Student: The target is a DUF3277 family protein from Burkholderiales.
Target sequence: MSDFLNFDDTYTKTALVLGVTATNFKTDDGKQIDQAKVTIYAELSGEMAVGGTGTQLLWGTSANAINLKNSGKQFPAMVELKVRKGARGLGKEAEEIVEFKYLQAARVVPVEPAKRAA
Starting nanobody, numbered sequentially along its chain: QVQLVESGGGLVQPGGSLRLSCAASGIILSKYDAGWYRQAPGKQRELVARSFGGTITVYADSVKGRFTISRDNDKSTVYLQMNSLKPEDTAVYYCNISERYTPGSPNYNSWGQGTQVTVSS

Predicted complex (target, then binder):
């Protein structure tokens, strides 16, 4: 079937990517699991939260992670991601990365105190 | 709506310093990531510095040790202290405010109009 219905179910964002990994194996019942996962920095929220965490998004198959590893690109890095929203008609909200554009390596440091800037 | 107003750009000699300010109105700044980007003529916009909430900051390698991003959430203002300026730092500098990453929805992203920084003898 062609994509004559050219509606956009994606959005783009710039993220701090901490790393990329992959899984490629066959389960005991013969099901193939072959996927790459991208870990993105996210600030924790809420009055009791401090610091941040990593959240993961799917990014195609393990070939994506292997190719990236072989490219020698450094992480953590700023990356432009194009993300497809999940399949809502199936009662599920799962996002996946459809484009990964490496922008630049990023040097990560703790936040500087705000005093003395005034 | 969100409005971002940059100030503090200008002409400065190599080795000099400038402090850029970005006044952000219409938001609670502590809920956002904030950053500075720059664009020189004929080049793509690049990250200079980005503060992720209150925990980490990232810097481009080219400004390592010379530039410092900070914020004053009470004044809803983001700063970029630029020291030891080089001619290569000449660019239009843009303030950026973005929602933190949230799965399942696009993040709001807002840009200032830019302020010119020129470093020359």
């Amino acid at each position: 079937m062609s994509d004559f219905l050219n509606f956009d179910d994606t959005y783009t964002k710039t993220a701090l990517v901490l790393g990329v990994t992959a899984t490629n194996f066959k389960t005991d019942d013969g099901k193939q699991i072959d996927q790459a996962k991208v870990t993105i920095y996210a600030e924790l929220s809420g009055e009791m939260a401090v610091g941040g965490t990593g959240t993961q998004l799917l990014w195609g198959t393990s070939a994506n992670a292997i190719n990236l590893k072989n490219s020698g690109k450094q992480f953590p890095a700023m990356v432009e991601l194009k993300v497809r929203k999940g399949a809502r008609g199936l009662g599920k909200e799962a996002e996946e990365i459809v484009e990964f554009k490496y922008l630049q390596a990023a040097r990560v440091v703790p936040v500087e105190p705000a005093k003395r800037a005034a | 709506q969100v409005q971002l107003v940059e100030s503090g750009g200008g002409l400065v000699q190599p080795g000099g310093s400038l402090r850029l300010s970005c006044a952000a109105s219409g938001i609670i700044l502590s809920k956002y990531d904030a950053g500075w980007y720059r664009q020189a003529p004929g080049k793509q916009r690049e990250l200079v510095a980005r503060s992720f909430g209150g925990t980490i900051t990232v810097y481009a390698d080219s400004v390592k040790g010379r530039f410092t991003i900070s914020r004053d959430n009470d004044k809803s203002t983001v700063y970029l202290q630029m020291n030891s300026l080089k001619p290569e730092d000449t660019a239009v500098y843009y303030c950026n405010i973005s929602e933190r990453y949230t799965p399942g929805s696009p993040n709001y992203n807002s840009w200032g109009q830019g302020t010119q920084v020129t470093v020359s003898s």
Structures and binding changes alike are computed, read from how a structure prediction model rates each variant's interface, and none is measured.
Take S51L + G54W + T57S in the second binding loop, CDR2, with Y101F in the third, CDR3. Ser51 and Gly54 only graze the target, at Val111 and, for Gly54, also Glu43. Thr57 pairs backbone to backbone with the target's Val109 and packs against it, while Tyr101 lies on its Lys13 and Ile40. If the binder carried all four, would its predicted binding get stronger?

Tutor: No, predicted binding stays about the same, so the working design is unchanged. Trp54 gains a backbone hydrogen bond to Glu43, Ser57 keeps the pairing but loses the packing, and Phe101 adds the target's Leu57. Phe is still an aromatic ring, which may be why losing the hydroxyl matters little.

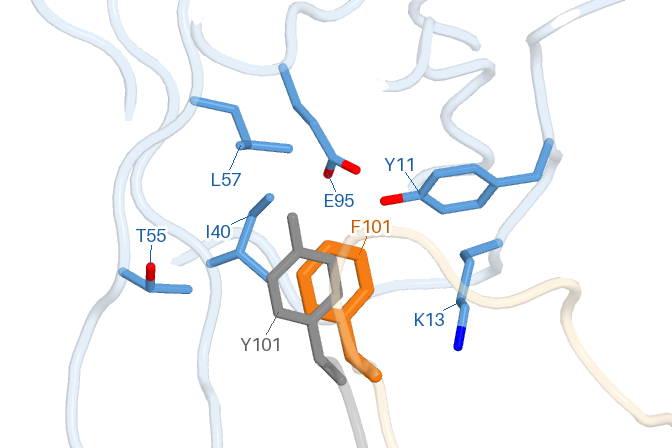
Y101F near the target's Lys13, Ile40 and Leu57, with the old side chain gray, the new one orange and target residues blue. These views use one predicted model apiece and draw its polar contacts as dashes; the discussion ignores those that don't recur across predictions.

Student: Next, G53R + I56Y + T57M in CDR2 and Y101E in CDR3. Gly53 brushes the target's Glu43, Ile56 packs on its Tyr41 and Val108, and Thr57 and Tyr101 sit as before. Quick sanity check on the prediction: gain, loss, or wash?

Tutor: Loss, and a large predicted one; the working design stays. The model finds no trustworthy placement, so there are no new contacts to read. Glu101 may contribute, putting a charge where an aromatic ring lay on Ile40, but four replacements arrive together.

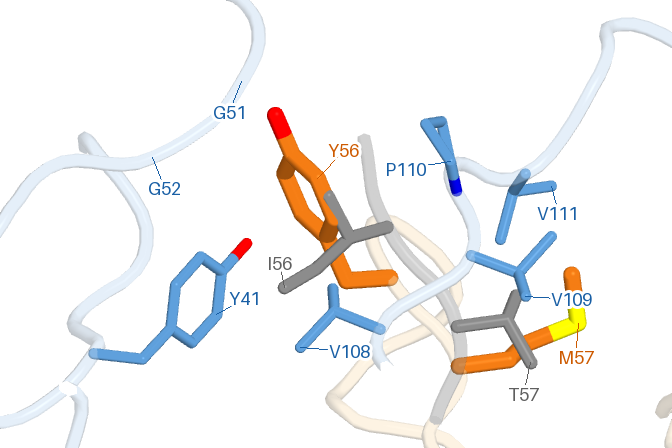
I56Y + T57M near the target's Tyr41, Val108, Val109 and Val111.

Student: Now F52Y in CDR2 with T102I in CDR3. Phe52 packs on the target's Leu16 and Tyr41; Thr102 just skims Lys13. Is this mutant predicted to improve complementarity at the interface?

Tutor: No, predicted binding is unchanged, and the working design stands. Tyr52 keeps both neighbors, and Ile102 gains a backbone hydrogen bond to Lys13. Tyr is Phe plus a hydroxyl, so a similar fit is unsurprising.

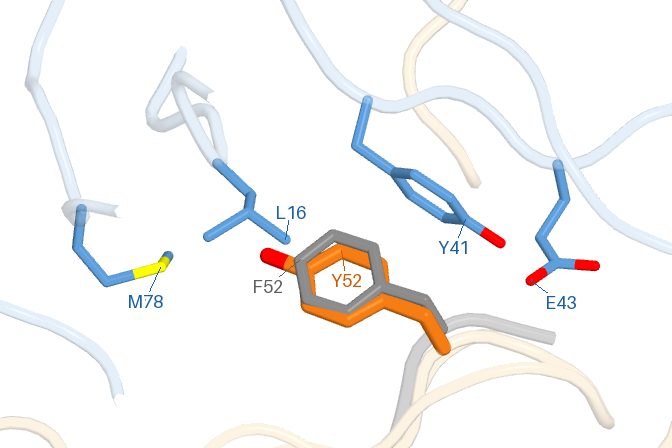
F52Y near the target's Leu16 and Tyr41.

Student: What about F52M + Y101W? Phe52 still covers the target's Leu16 and Tyr41, and Tyr101 its Lys13 and Ile40. Will the pair let the binder engage the target more strongly, by prediction?

Tutor: Yes, more strongly, so this mutant becomes the working design. Met52 keeps Phe52's contacts. Trp101 spreads over the target's Lys13, Ala15, Ile40, Leu57 and Leu81, although Val58 lets go of Val108. The larger aromatic surface probably helps in this mostly greasy patch, but Met52 came with it.

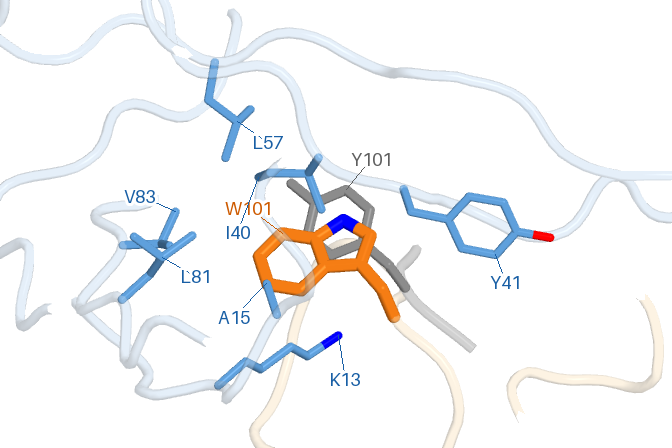
Y101W near the target's Lys13, Ala15, Ile40, Leu57 and Leu81.

Student: On that design, consider T55A + Y59I in CDR2 and P103G in CDR3. Thr55's side chain hydrogen-bonds to the target's Glu43; it also packs on Gly51 and pairs with Val111 through the backbone. Tyr59 pairs with Arg107 and packs on Val109, and Pro103 grazes Tyr11 and Glu95. If the binder carried these, would it be expected to bind more strongly?

Tutor: No, it is predicted to weaken instead, and the working design stays. Ala55 reaches Glu43 only through its backbone, and Ile59 drops Val109. Arg100 gains a salt bridge with Glu43, yet that doesn't rescue the mutant. Alanine's missing hydroxyl is a likely part of the cost.

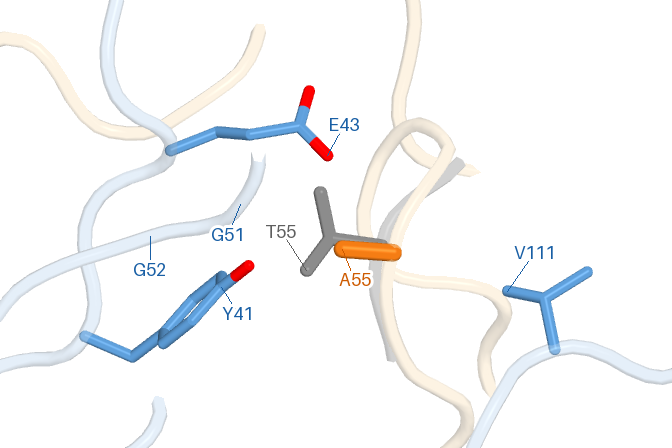
T55A near the target's Glu43, Gly51 and Val111.

Student: Then R100V + G104P + P106W, all in CDR3. Arg100 packs on the target's Glu43, Gly104 makes backbone hydrogen bonds to Tyr11 and Glu95, and Pro106 packs on Tyr11. Quick check on predicted binding: gain, loss, or wash?

Tutor: Loss, by prediction, so nothing carries forward. Val100 only skims Lys13, while Pro104 and Trp106 settle on nothing, though Trp101 picks up Tyr11. Val lacks the positive charge that suits Glu43, which may be one reason among three changes.

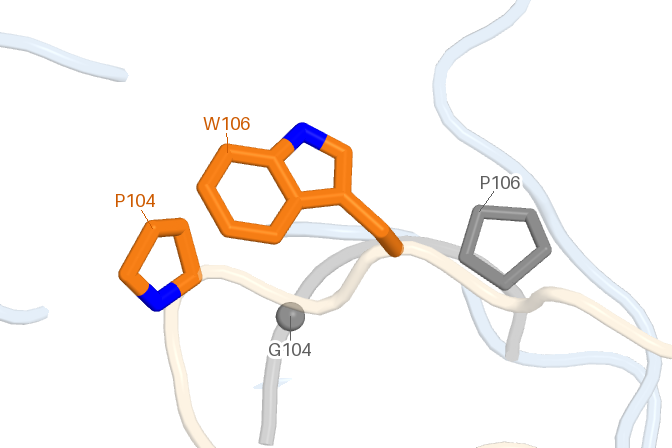
G104P + P106W, with the old binder laid onto the new pose and no target residue close enough to be drawn.

Student: Next is T55N + I56F + N107F. Thr55 holds the target's Glu43, Gly51 and Val111, Ile56 covers Tyr41 and Val108, and CDR3's Asn107 packs on Lys13. Does this improve the modelled complementarity?

Tutor: No, predicted binding worsens greatly, and the working design stays. The model can't place this mutant reliably, so the contacts offer no explanation and no single replacement can be blamed.

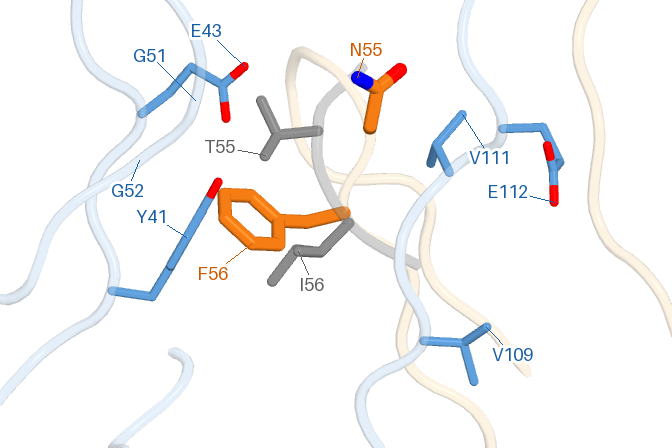
T55N + I56F laid onto the earlier design's pose, near the target's Tyr41, Glu43, Gly51 and Val111.

Student: How about P103A + G104M? Pro103 grazes the target's Tyr11 and Glu95, and Gly104 bonds to both through its backbone. Will this mutant engage the target more strongly in the predictions?

Tutor: No, about as strongly, so the working design is kept. Ala103 still grazes both residues, but Met104 loses its steady contacts. Elsewhere Trp101 reaches the target's Val83, Val58 regains Val108, and Asn107's side chain bonds to the backbone of Thr12. Those gains may offset the loss.

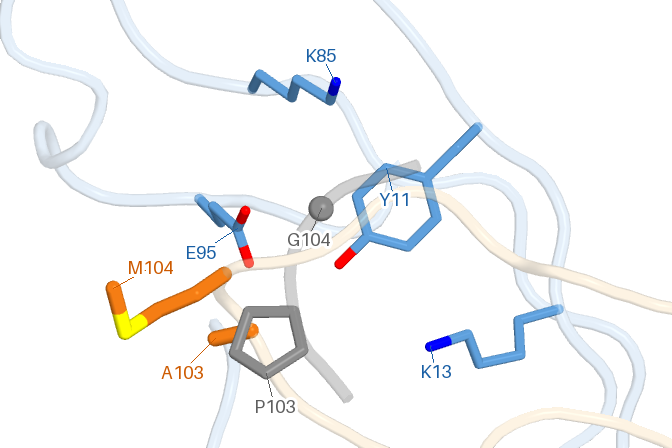
P103A + G104M near the target's Tyr11, Lys13, Lys85 and Glu95.

Student: Now G54N + V58I in CDR2, plus S98A at the edge of CDR3. Gly54 brushes the target's Glu43 and Val111, Val58 packs on Leu16 and Ala106, and Ser98 touches nothing steadily. If the binder carried these, would predicted binding get stronger?

Tutor: Yes, it is predicted to get stronger, and this is the new working design. Asn54 gains a backbone hydrogen bond to Glu43. Ile58 keeps its neighbors and adds the target's Met78 and Val108; Ala98 stays out of contact. Slightly more greasy bulk at 58 is a plausible cause, though not an isolated one.

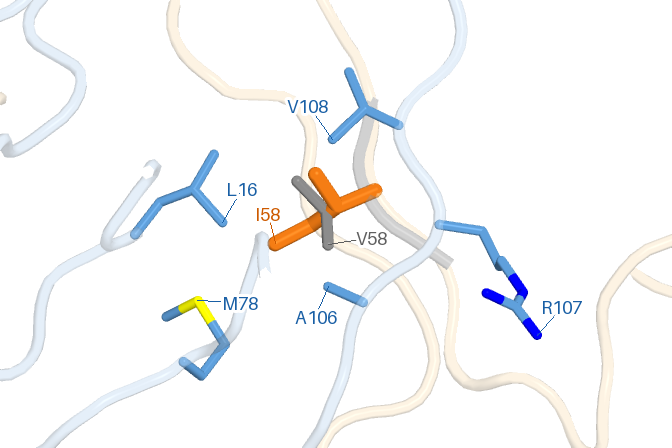
V58I near the target's Leu16, Met78, Ala106 and Val108.

Student: Try I56M + T57I. Ile56 packs on the target's Tyr41 and Val108, and Thr57 bonds to Val109 through both backbone and side chain. Gain, loss, or wash in the predictions?

Tutor: Loss, and a large predicted one; the working design stays. Yet Met56 keeps both contacts, and Ile57 keeps the backbone pairing while packing on Val109 and Val111. Only the side-chain bond goes, so the contacts don't explain a drop this size.

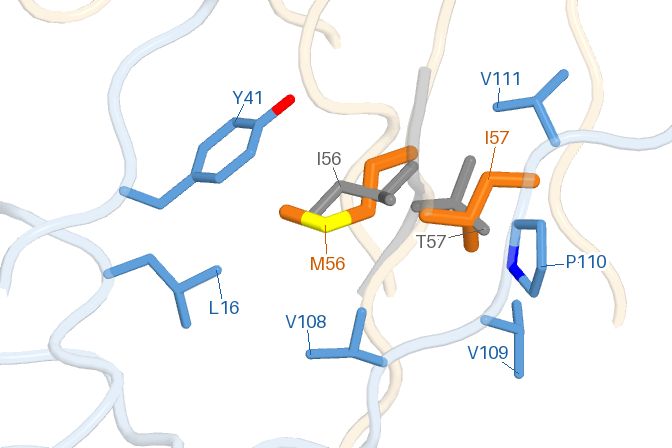
I56M + T57I near the target's Tyr41, Val108, Val109 and Val111.

Student: Back in CDR3, take G104S + S105Q. Gly104 has its backbone bonds to the target's Tyr11 and Glu95, and Ser105 has one to Lys13. Does the mutant improve predicted complementarity?

Tutor: No, predicted binding is unchanged, as is the working design. Ser104 only grazes Tyr11, Lys85 and Glu95, but Gln105 keeps its bond to Lys13. That bond comes from the backbone, which may be why a new side chain there is tolerated.

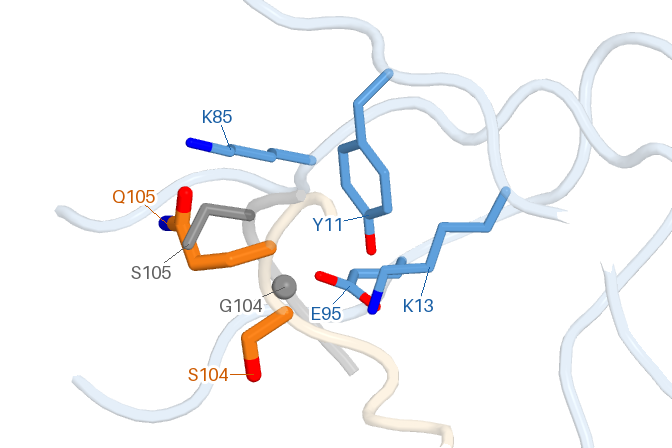
G104S + S105Q near the target's Tyr11, Lys13, Lys85 and Glu95.

Student: Then R50V + I58R in CDR2 with P106Y + N107Y in CDR3. Arg50 skims the target's Met78, Ile58 packs on Leu16, Met78, Ala106 and Val108, Pro106 on Tyr11, and Asn107 on Lys13. Will this engage the target more strongly, as modelled?

Tutor: No, far less strongly by prediction, and the working design stays. No dependable pose emerges. Arg58 would put a charge among greasy neighbors, a plausible problem, but the other three changes could matter too.

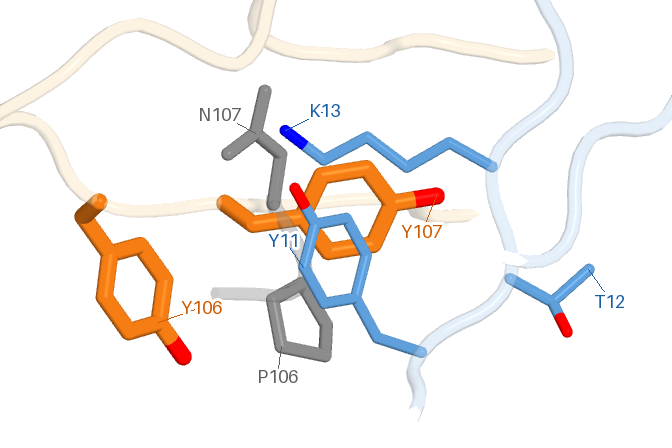
P106Y + N107Y laid onto the earlier design's pose, near the target's Tyr11, Thr12 and Lys13.

Student: Consider G53N + I56L + S105N. Gly53 brushes the target's Glu43, Ile56 covers Tyr41 and Val108, and Ser105's backbone bonds to Lys13. If the binder carried them, would its computed binding get stronger?

Tutor: No, it weakens greatly in the predictions, so the working design stays. Asn53 gains a backbone bond to Glu43, but Asn54's backbone bond and Thr55's side-chain bond to it vanish. Leu56 keeps its contacts, Asn105 merely grazes Lys13, and Trp101 loses Leu81. The binder's Asp33 now sits near Glu43, and two negative charges probably repel.

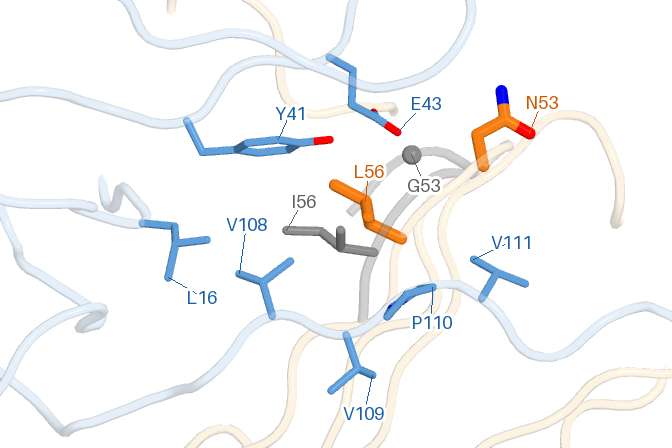
G53N + I56L near the target's Tyr41, Glu43 and Val108.

Student: What of G53H + T55M + I58W, all in CDR2? Gly53 brushes the target's Glu43, Thr55 bonds to Glu43 and pairs with Val111, and Ile58 fills its greasy spot. Predicted gain, loss, or wash?

Tutor: Loss, again large by prediction, and nothing is carried forward. The pose is unreliable. Trp58 may simply be too big where Ile fits, but its two companions leave that unproven.

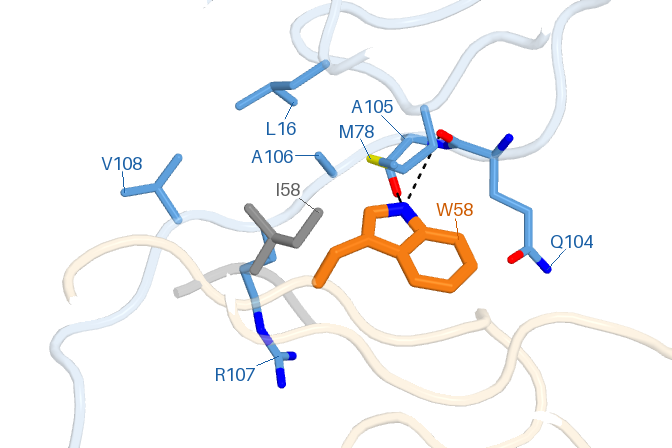
I58W near the target's Leu16, Met78, Ala106 and Val108.

Student: Next, T57P + T102W. Thr57 bonds to the target's Val109 through backbone and side chain, and Thr102's backbone bonds to Lys13. Does this improve the predicted interface?

Tutor: No, predicted binding worsens greatly, and the working design stays. With no reliable pose, the cause is uncertain. Proline commonly disrupts backbone hydrogen bonding, so it is a reasonable suspect at 57.

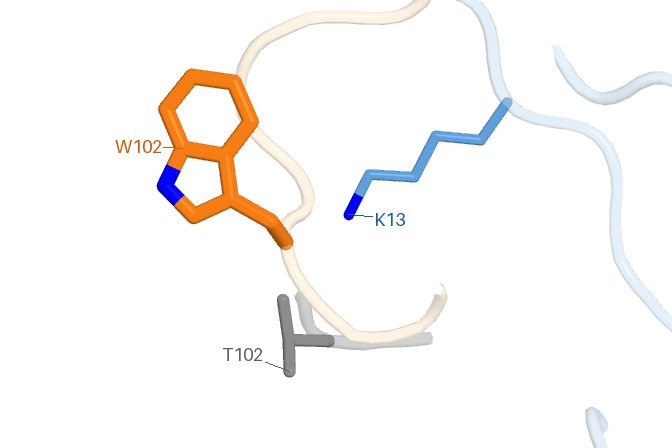
T102W laid onto the earlier design's pose, near the target's Lys13.

Student: Now T55D + G104Y. Thr55 bonds to the target's Glu43 through side chain and backbone, packs on Gly51 and pairs with Val111; Gly104 bonds to Tyr11 and Glu95. Will this mutant be predicted to engage more strongly?

Tutor: No, far less strongly, so the working design stays. Asp55 keeps Gly51 and Val111 but faces Glu43 with a matching negative charge, a likely source of repulsion. Tyr104 only grazes Tyr11, Lys13 and Glu95.

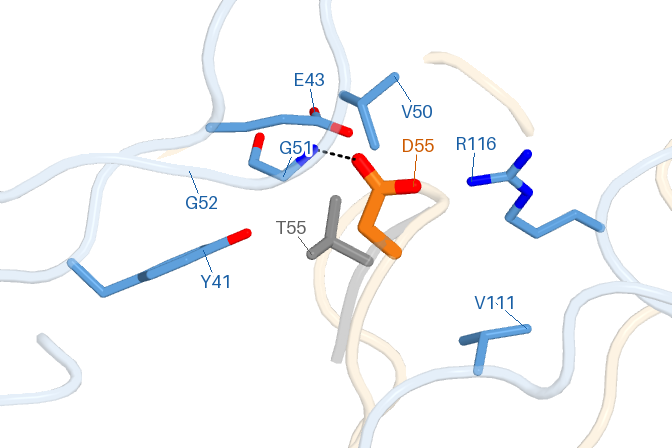
T55D near the target's Glu43, Gly51 and Val111.

Student: In CDR3, take R100K + T102E + G104M. Arg100 packs on the target's Glu43, Thr102's backbone bonds to Lys13, and Gly104's to Tyr11 and Glu95. If the binder carried these, would predicted binding get stronger?

Tutor: Yes, it is predicted to get stronger, giving a new working design. Lys100 forms a salt bridge with Glu43, and Glu102 keeps its backbone bond. Met104 packs on Lys85, Glu93 and Glu95, still bonding to Glu95, while Ser105's backbone picks up Tyr11. Opposite charges at Glu43 probably help, but the three changes can't be separated.

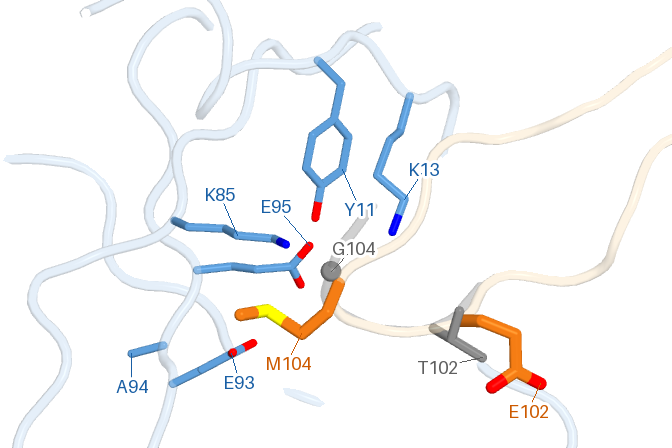
T102E + G104M near the target's Lys13, Lys85, Glu93 and Glu95.

Student: Then E99T + S105I + N107D + N109Q. Glu99 and Asn109 have no steady contact, Ser105's backbone bonds to the target's Tyr11 and Lys13, and Asn107 packs on Lys13. Gain, loss, or wash by prediction?

Tutor: Gain, so this mutant is the new working design. Ile105 keeps only the Lys13 bond, and Thr99 stays out of contact. Asp107 packs on Lys13 while its side chain bonds to Thr14's backbone, and Gln109 grazes Thr14. A negative charge beside Lys13 is a sensible partial reason.

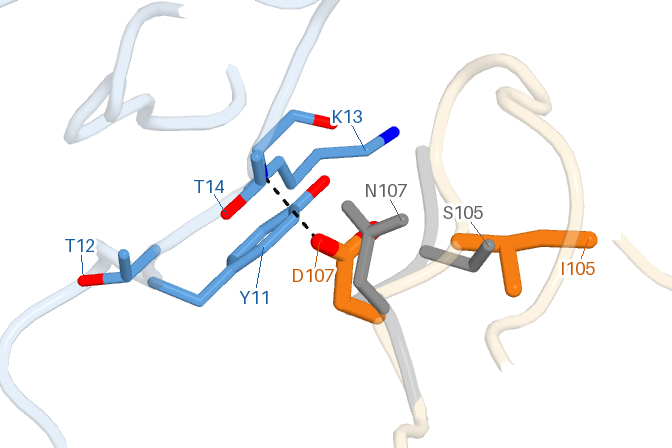
S105I + N107D near the target's Tyr11, Lys13 and Thr14.

Student: And T57E + M104G + D107G? Thr57 pairs with the target's Val109 and packs on Val111, Met104 covers Lys85, Glu93, Ala94 and Glu95, and Asp107 holds Lys13 and Thr14. Does this improve predicted complementarity?

Tutor: No, predicted binding is unchanged, and the working design stands. Glu57 keeps both contacts, Gly104 retains only its backbone bond to Glu95, and Gly107 just grazes Lys13. Lys100 gains a backbone bond to Lys13 as Glu102 loses its own. The contacts don't show why so much lost packing costs so little.

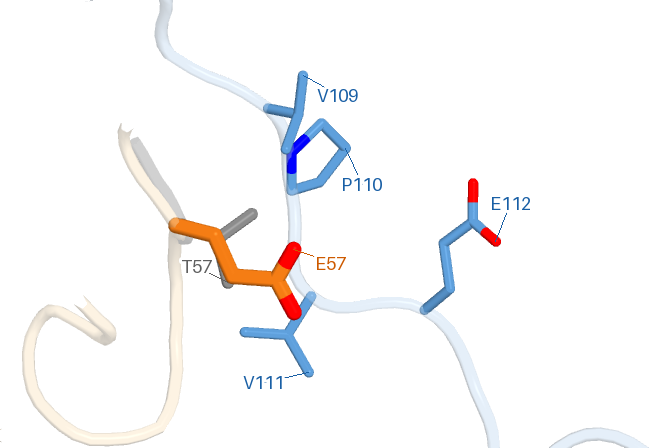
T57E near the target's Val109 and Val111.

Student: Which design is best overall, then?

Tutor: The one that took on E99T + S105I + N107D + N109Q, predicted to bind far more strongly than the start.
Final design: QVQLVESGGGLVQPGGSLRLSCAASGIILSKYDAGWYRQAPGKQRELVARSMGNTITIYADSVKGRFTISRDNDKSTVYLQMNSLKPEDTAVYYCNIATKWEPMIPDYQSWGQGTQVTVSS

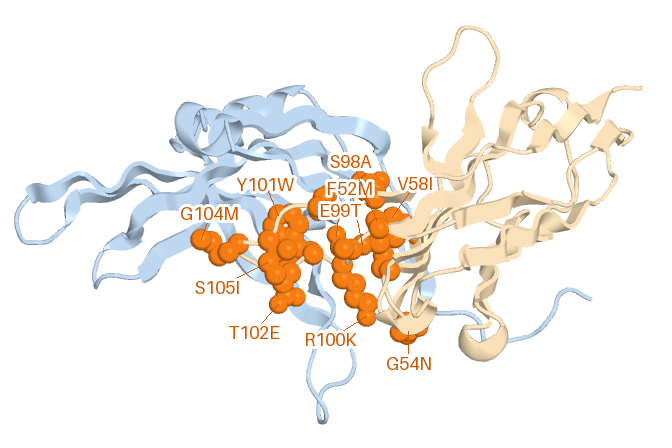
The whole final complex, target pale blue and binder pale orange, with side chains that differ from the start as orange spheres.

Student: So what does this target want from a binder?

Tutor: The predictions favor a broad aromatic at 101, ideally Trp, over the target's Lys13, Ala15, Ile40, Leu57 and Leu81. At 58 they favor a mid-sized greasy side chain such as Ile; the mutants with Arg or Trp there fare far worse. Position 52 accepts Phe, Tyr or Met against Leu16 and Tyr41.

Charge matters around Glu43. Keep Thr55, since every mutant that replaces it falls, and favor a positive residue at 100. At 107, near Lys13, Asp is in the best design, but Gly appears in a mutant predicted to do equally well, so Asp isn't proven essential. Phe and Tyr there appear only in failures.

Leave Gly53 and Ile56 alone: every mutant changing either one does far worse, even when Met or Leu keeps Ile56's contacts. At 57, Ser and Glu are tolerated, while Met, Ile and Pro appear only in large losses. Position 104 is forgiving of Gly, Ser and Met, but Pro and Tyr come with losses. Most of these changes arrived in groups, so treat each lesson as a lead to test alone.